Designing a minibinder against an archaeal arginine decarboxylase

The target is an archaeal arginine decarboxylase, or possibly one domain of it: MYYFGDHHFLPKKFFATSGKGEDPISTLNAFDLALRNAGIEQLNLVPVSSILPKDAEEVEYVRIAPGTIVFVVMARQDGYGDEEISAGIAWGYANGKDEEYGFVVEDHGYKSYEDCKETLKRKIERMAEIRNMELAYVKYRIETLKVRRNMFGSVVSAVVFLPPE

The starting design is an 85-residue minibinder: MDLYQDLKETSDLDVEKIVVSVEYDEEENTLTVQVYNGVKAKDQYKAFQGATLALFDKYGINEFNFVLINSDGKVLVADNIERIR

Predicted structure:
Amino acid sequence: MYYFGDHHFLPKKFFATSGKGEDPISTLNAFDLALRNAGIEQLNLVPVSSILPKDAEEVEYVRIAPGTIVFVVMARQDGYGDEEISAGIAWGYANGKDEEYGFVVEDHGYKSYEDCKETLKRKIERMAEIRNMELAYVKYRIETLKVRRNMFGSVVSAVVFLPPE
Amino acid sequence: MDLYQDLKETSDLDVEKIVVSVEYDEEENTLTVQVYNGVKAKDQYKAFQGATLALFDKYGINEFNFVLINSDGKVLVADNIERIR
């Protein structure tokens, strides 16, 4: 199948990452620590929707140069003392009659790992169902935290598309 | 269960040059694939995919944790995987 445009904006590689942070001062500081533990605190993150290119390959984490503008699908959940928080992503490739590509979905909330995973599964399965596409398997990256008393907390999970080499 | 041998028999990879070990830990429900340092990302992905398919198709294990490590034991990728179809 031929498509209009075969441009620099079609990602070839991505990695999945996650992190959590707690801070006594503010939610902002907890979130910054979560990004640091995920290795993406140095980036200008631009959210994109939920489509995974057919040929995008999952790779290991790489440290991207500070200030780089990077496209992500990211889940974030902040919380405060004694709250259980989760942020997760799920992704997978699908096959349809005329097209093949994948999905990346996010979920977050005041919920357990298992509840987040179940919601992610329902979301990604529904995306495939609506398109009459087959999804053979799904991968998950989910970060969960029971925030310590008197602390701000934050959890993040992301699919990070690599810039062109 | 001999996932290393399964991978050698089913993939087009030169497994002896790429893969150090492939192990599934039933108690932790974890598949660990260890690769040599300097293996290209494409070959790391093929090794991981081949081992995953062996668990799905030969051993009927449809949900598990996956860990890719290098020769030094550094974790490169860690995901949870679930078969849908």

The site centres on the target's strand from Tyr137 to Arg141 and the loop leading into it. Nearby, the target offers Lys117 and Lys121 on a helix, the aromatic Trp91 and Tyr93, and an acidic loop bearing Glu57, Glu58 and Glu60. The binder's fourth strand and tail pair, backbone to backbone, with target Ala136, Val138 and Tyr140, while its second helix lies against target Tyr137 and Lys139.

All structures and binding effects here are model predictions, not experimental findings. Each design is made from the best one so far, called the parent.

Binder Asp79, on the fourth strand, rests against target Trp91 and Lys139, close to the like charge of Glu58. What happens when D79N removes its charge?

Prediction: The design ranks about the same, and the parent stays. Asn79 hydrogen-bonds to target Glu58 and Arg141 and still touches Trp91, though no longer Lys139. Binder Tyr45 also meets target Glu58. Relief from repulsion may be offset by a lost attraction to the target's basic residues.

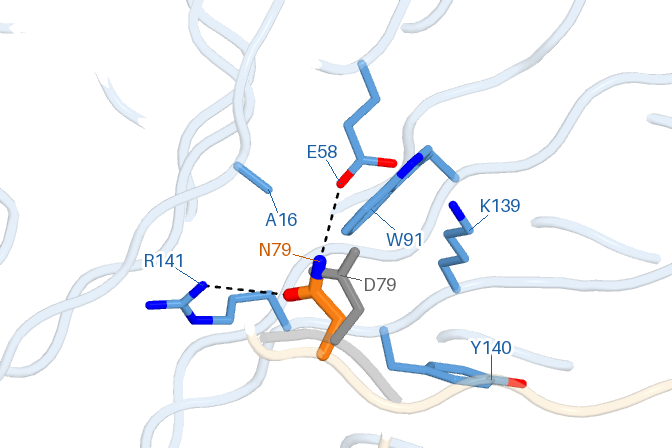
D79N near target Glu58, Trp91, Lys139 and Arg141, with the old side chain gray, the new one orange and target residues blue. Dashes in these pictures mark polar contacts in a single prediction; the description keeps to bonds found in a majority of the models.

On the binder's second helix, Gln44 has no lasting contact, Phe48 touches target Lys139, and Phe56 touches target Tyr137. Binder Glu82, on the fourth strand, forms a salt bridge with target Lys121, hydrogen-bonds to Tyr140 and pairs with the backbone of Val138. How do Q44R, F48M, F56V and E82A fare together?

Prediction: The design ranks far worse, and the model cannot place it reliably. Alanine cannot make glutamate's polar contacts and valine has less reach than phenylalanine, but no single mutation can be blamed.

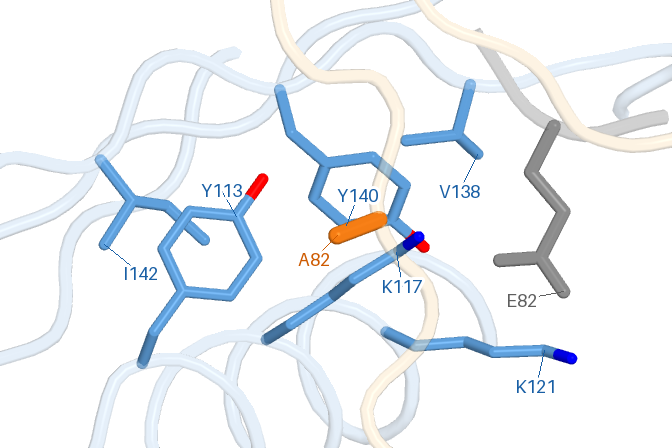
E82A, laid onto the parent's pose, near target Lys121, Val138 and Tyr140.

Binder Tyr36 sits in a loop, with no regular partner on the target. Does Y36K matter?

Prediction: Predicted binding is essentially unchanged, and the mutation is not kept. Lys36 finds no partner either.

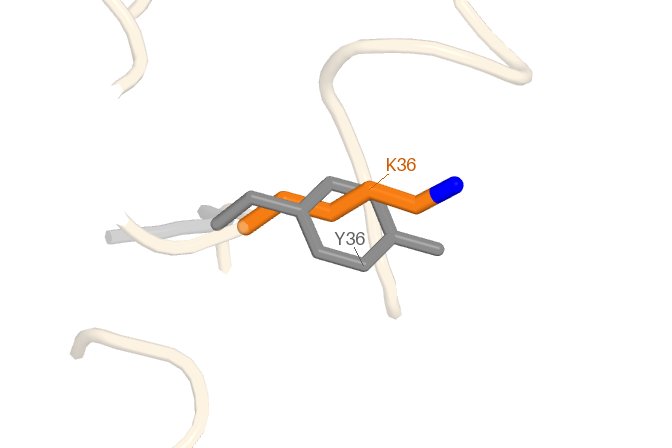
Y36K, with no target residue near enough to draw.

Binder Phe56 lies against target Tyr137. What does F56L, which swaps its ring for a branched hydrophobic group, do alone?

Prediction: Predicted affinity falls, and the binding arrangement becomes uncertain. Leucine probably lacks the reach or flat surface that suits the target's tyrosine.

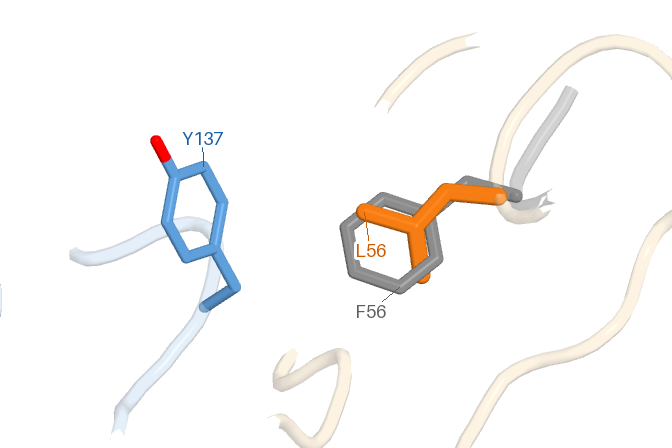
F56L beside target Tyr137.

Along the binder's fourth strand, Asn80 hydrogen-bonds to target Lys117 and pairs with Tyr140. Binder Ile81 touches target Tyr137 and Lys139, binder Glu82 bridges to target Lys121, and binder Arg83 only grazes target Ala136 and Tyr137. What follows from N80L, I81L, E82D and R83L?

Prediction: This design is less likely to bind, by the model, and has no dependable placement. The shorter aspartate may struggle to reach target Lys121, though any of the mutations could contribute.

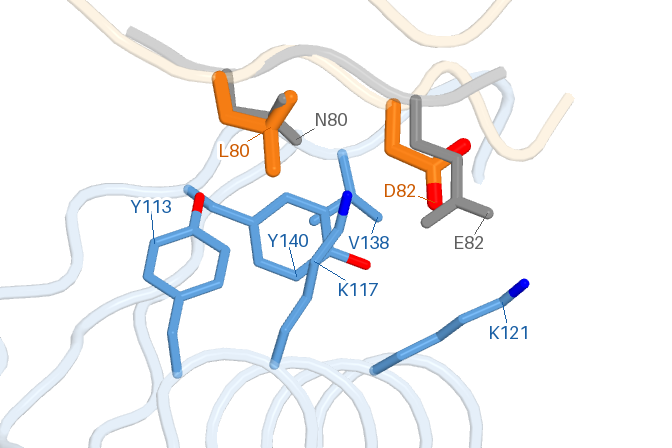
E82D and N80L, laid onto the parent's pose, near target Lys117, Lys121 and Tyr140.

Binder Phe48 leans on target Lys139 from the second helix. What if F48Q puts an amide there?

Prediction: Predicted binding is far stronger, and this becomes the parent. Gln48 hydrogen-bonds to target Lys139. Binder Lys42 gains a backbone hydrogen bond with target Glu57, and binder Asp79 a salt bridge with target Arg141. An amide can accept a hydrogen bond from lysine's charged tip, which likely suits this spot better than a nonpolar ring.

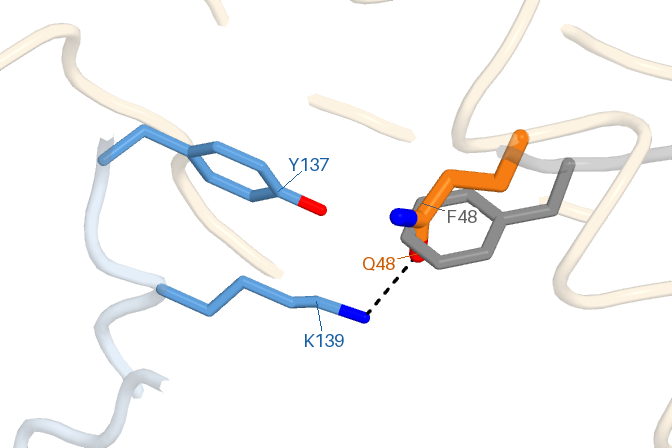
F48Q beside target Tyr137 and Lys139.

Binder Lys42 and Gln48 now bond to target Glu57 and Lys139 respectively. On the fourth strand, binder Leu76 touches target Glu60, and binder Asn80 engages target Lys117 and Tyr140. Where do K42R, Q48K, L76Y and N80Y lead?

Prediction: Predicted affinity falls sharply, with no trustworthy complex to inspect. Repulsion between the new Lys48 and target Lys139 is plausible, but this design does not isolate it.

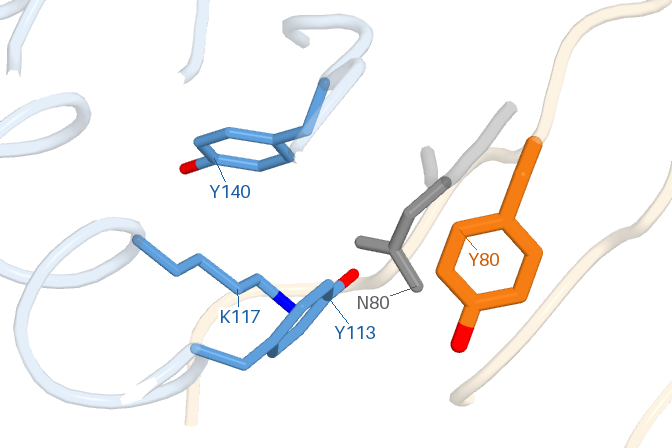
N80Y, laid onto the parent's pose, near target Tyr113, Lys117 and Tyr140.

Binder Glu28, in a loop, and Lys58, on the second helix, make no lasting contact, while Ala41 on that helix touches target Val59. Binder Asp79 bridges to target Lys139 and Arg141 but remains near Glu58. What do E28K, A41S, K58R and D79S do?

Prediction: The design is predicted to bind more tightly, and all four mutations pass into the new parent. Ser41 keeps touching target Val59 and hydrogen-bonds to Glu57. Ser79 rests on target Lys139, with neither the salt bridges nor the repulsion. The new bond and a less negative binder may both suit the acidic loop, but the credit cannot be divided.

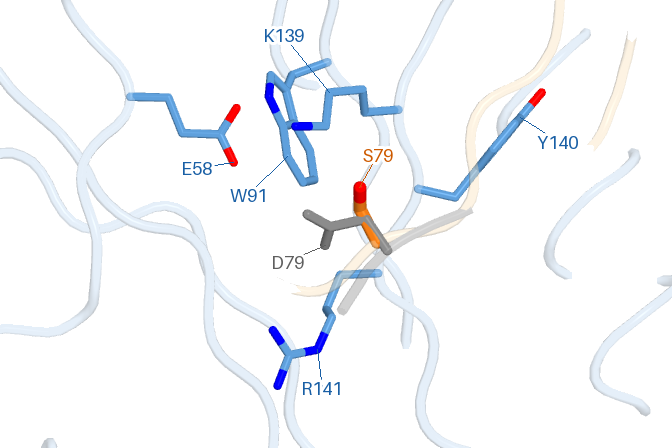
D79S among target Glu58, Trp91, Lys139 and Arg141.

Binder Phe56 and Ser79 touch target Tyr137 and Lys139 respectively. Binder Glu63, on the third strand, forms a salt bridge with target Lys117, and the binder's terminal Arg85 forms one with target Glu134 while pairing with Ala136. What about F56Y, E63H, S79Q and R85S?

Prediction: By the model, this design is much less likely to bind, and its position is unresolved. Removing the charged partners of target Lys117 and Glu134 is one possible cause.

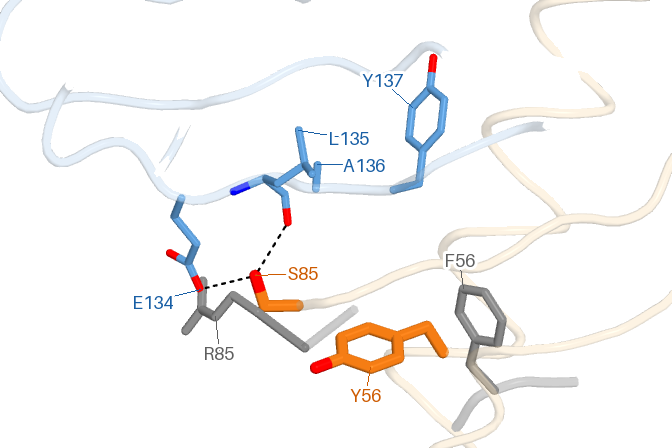
R85S and F56Y near target Glu134, Ala136 and Tyr137.

Binder Lys42, on the second helix, holds target Glu57 through a salt bridge and a backbone hydrogen bond. How does K42R fare by itself?

Prediction: Predicted affinity holds about level, and the parent keeps lysine. Arg42 makes the same bonds, so either positive side chain seems to serve.

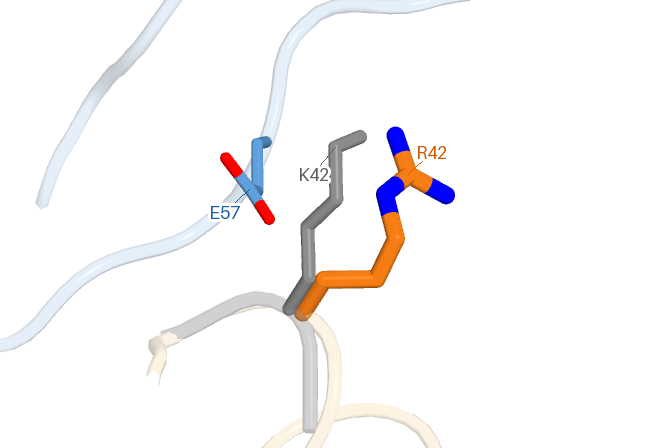
K42R beside target Glu57.

Binder Asn80 hydrogen-bonds to target Lys117 and lies along Tyr140. What does the small ring of N80H bring?

Prediction: Predicted binding is weaker. His80 keeps the backbone pairing with target Tyr140 and touches Lys117 without hydrogen-bonding to it, while binder Glu82 gains a salt bridge to that lysine. Histidine's packing may not repay the lost bond.

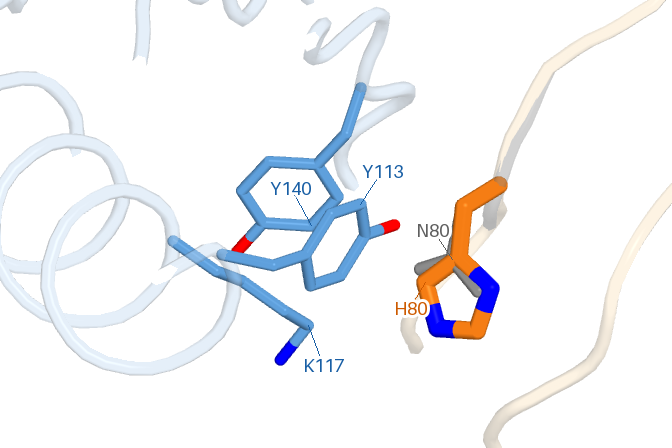
N80H near target Tyr113, Lys117 and Tyr140.

Binder Glu82 bridges to target Lys121 and bonds to Tyr140 and the backbone of Val138. What happens when E82Q keeps the shape and drops the charge?

Prediction: The design ranks far worse, and the model finds no convincing way to seat it. Because glutamine is so close in size, the negative charge beside the target's lysines appears to be what matters.

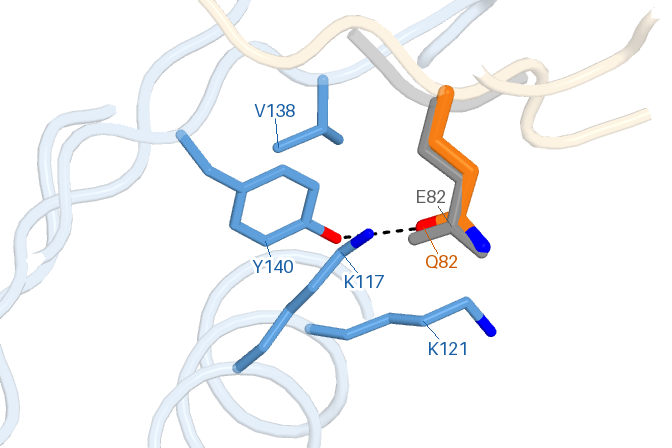
E82Q near target Lys117, Lys121, Val138 and Tyr140.

Binder Tyr36 still has no stable contact with the target. What does Y36K do in the present parent?

Prediction: Predicted affinity rises, and this design becomes the parent. Lys36 itself still has no partner, but Lys74, in a binder loop, gains a salt bridge with target Glu60. Added positive charge might help indirectly, though the contacts do not explain why the same mutation made no difference earlier.

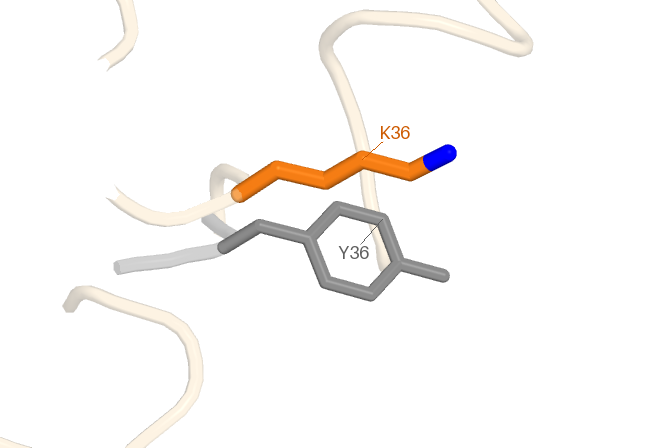
The Y36K mutation, with no target residue within drawing range.

Binder Ser79 now sits against target Trp91 and Lys139. How does the larger amide of S79N compare?

Prediction: The design is predicted to bind more weakly. Asn79 touches only target Lys139. Binder Ser41 loses its hydrogen bond to target Glu57, and binder Tyr45 and Gln48 lose theirs to target Tyr137. New contacts form with target Val59 and Glu60, so the extra bulk may shift the second helix into a poorer fit.

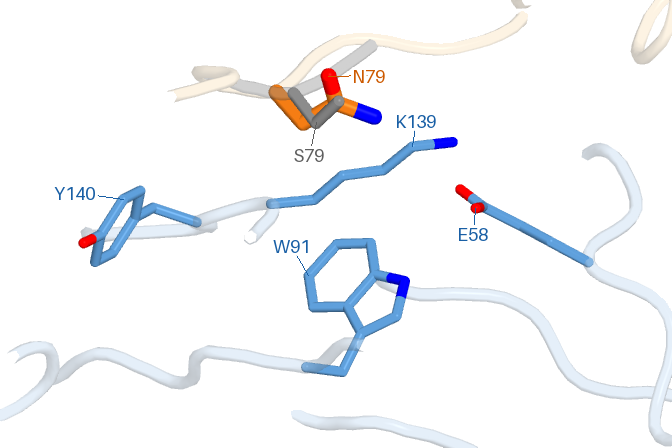
S79N near target Glu58, Trp91 and Lys139.

Binder Met1, at the chain's start, and Leu53, on the second helix, have no regular contacts. Binder Ser79 meets target Trp91 and Lys139, and binder Asn80 bonds to target Lys117 and Tyr140. What comes of M1S, L53Y, S79I and N80H?

Prediction: The combination ranks worse. Tyr53 reaches target Tyr137, Ile79 keeps serine's partners, and His80 again touches target Lys117 without bonding. Although binder Lys42 and Gln44 gain bonds to the acidic loop, binder Gln48 loses its bond to target Tyr137, Lys74 its bridge to target Glu60, and Ile81 its contact with target Lys139. N80H, unfavorable alone, probably contributes.

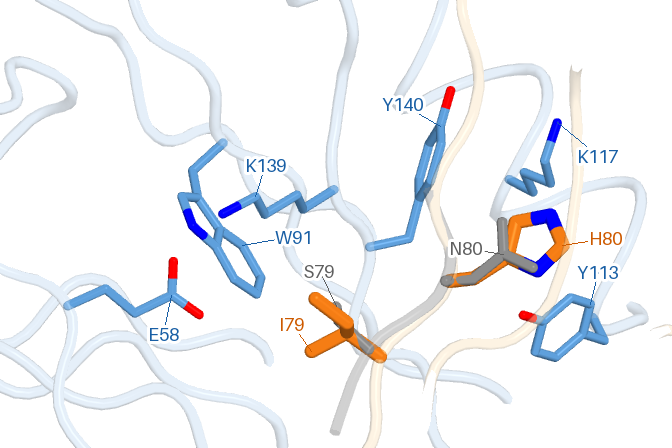
N80H and S79I near target Trp91, Lys117, Lys139 and Tyr140.

The parent's Asn80 still hydrogen-bonds to target Lys117 and pairs with Tyr140. What does N80Y do alone?

Prediction: The design ranks about level with the parent, which is retained. Tyr80 lies against target Lys117 and Tyr140 with the backbone pairing intact, and binder Glu82 gains a bridge to that lysine. Histidine makes the same contacts, so they do not explain the difference; perhaps the larger ring better repays the lost hydrogen bond.

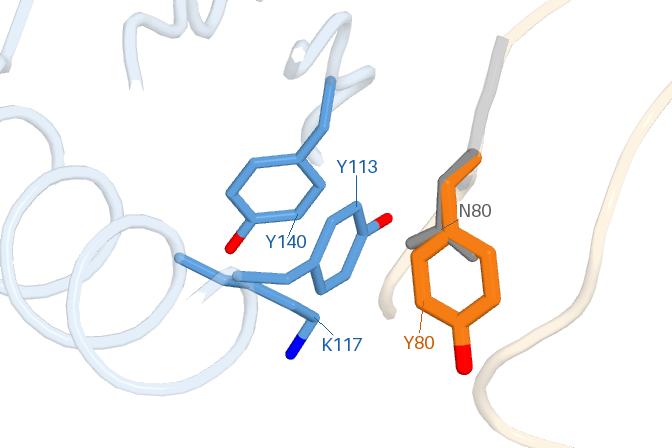
N80Y near target Tyr113, Lys117 and Tyr140.

The best design overall carries E28K, Y36K, A41S, F48Q, K58R and D79S. It ranks far better than the start, and its interface is predicted with confidence.

Its sequence is: MDLYQDLKETSDLDVEKIVVSVEYDEEKNTLTVQVKNGVKSKDQYKAQQGATLALFDRYGINEFNFVLINSDGKVLVASNIERIR

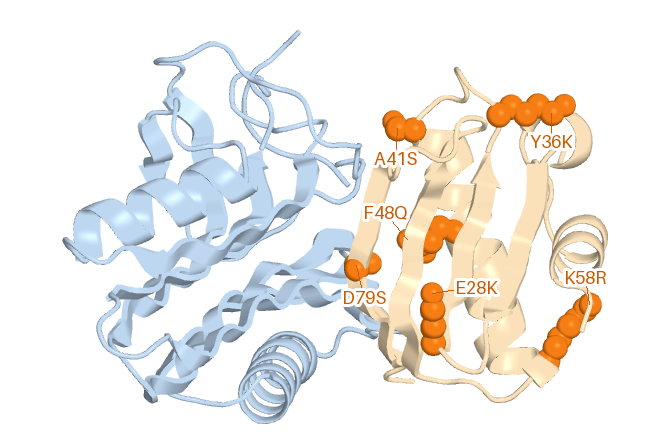
The whole final complex, with the target pale blue, the binder pale orange and side chains that differ from the start as orange spheres.

What, then, does this target want? The predictions favor a binder that pairs its backbone with target Ala136, Val138 and Tyr140, with hydrophobic binder Ile81 and Ile84 packed alongside. The clearest side-chain preferences on the binder are glutamate at 82, facing target Lys121, glutamine at 48, bonding to target Lys139 and Tyr137, and phenylalanine at 56, against target Tyr137. Binder Glu63 and Arg85 supply salt bridges to target Lys117 and Glu134, though neither is tested alone.

The predictions also favor a small serine at binder position 79 and accept asparagine or tyrosine at 80. Toward the target's acidic loop they lean to polar or positive residues, such as binder Ser41 and Lys74. They argue against neutralizing binder position 82, leucine at 56, histidine at 80 and enlarging Ser79. Lysine at 48 and tyrosine at 76 are suspect too, since the mutations that accompany them are each tolerated alone, albeit in later parents.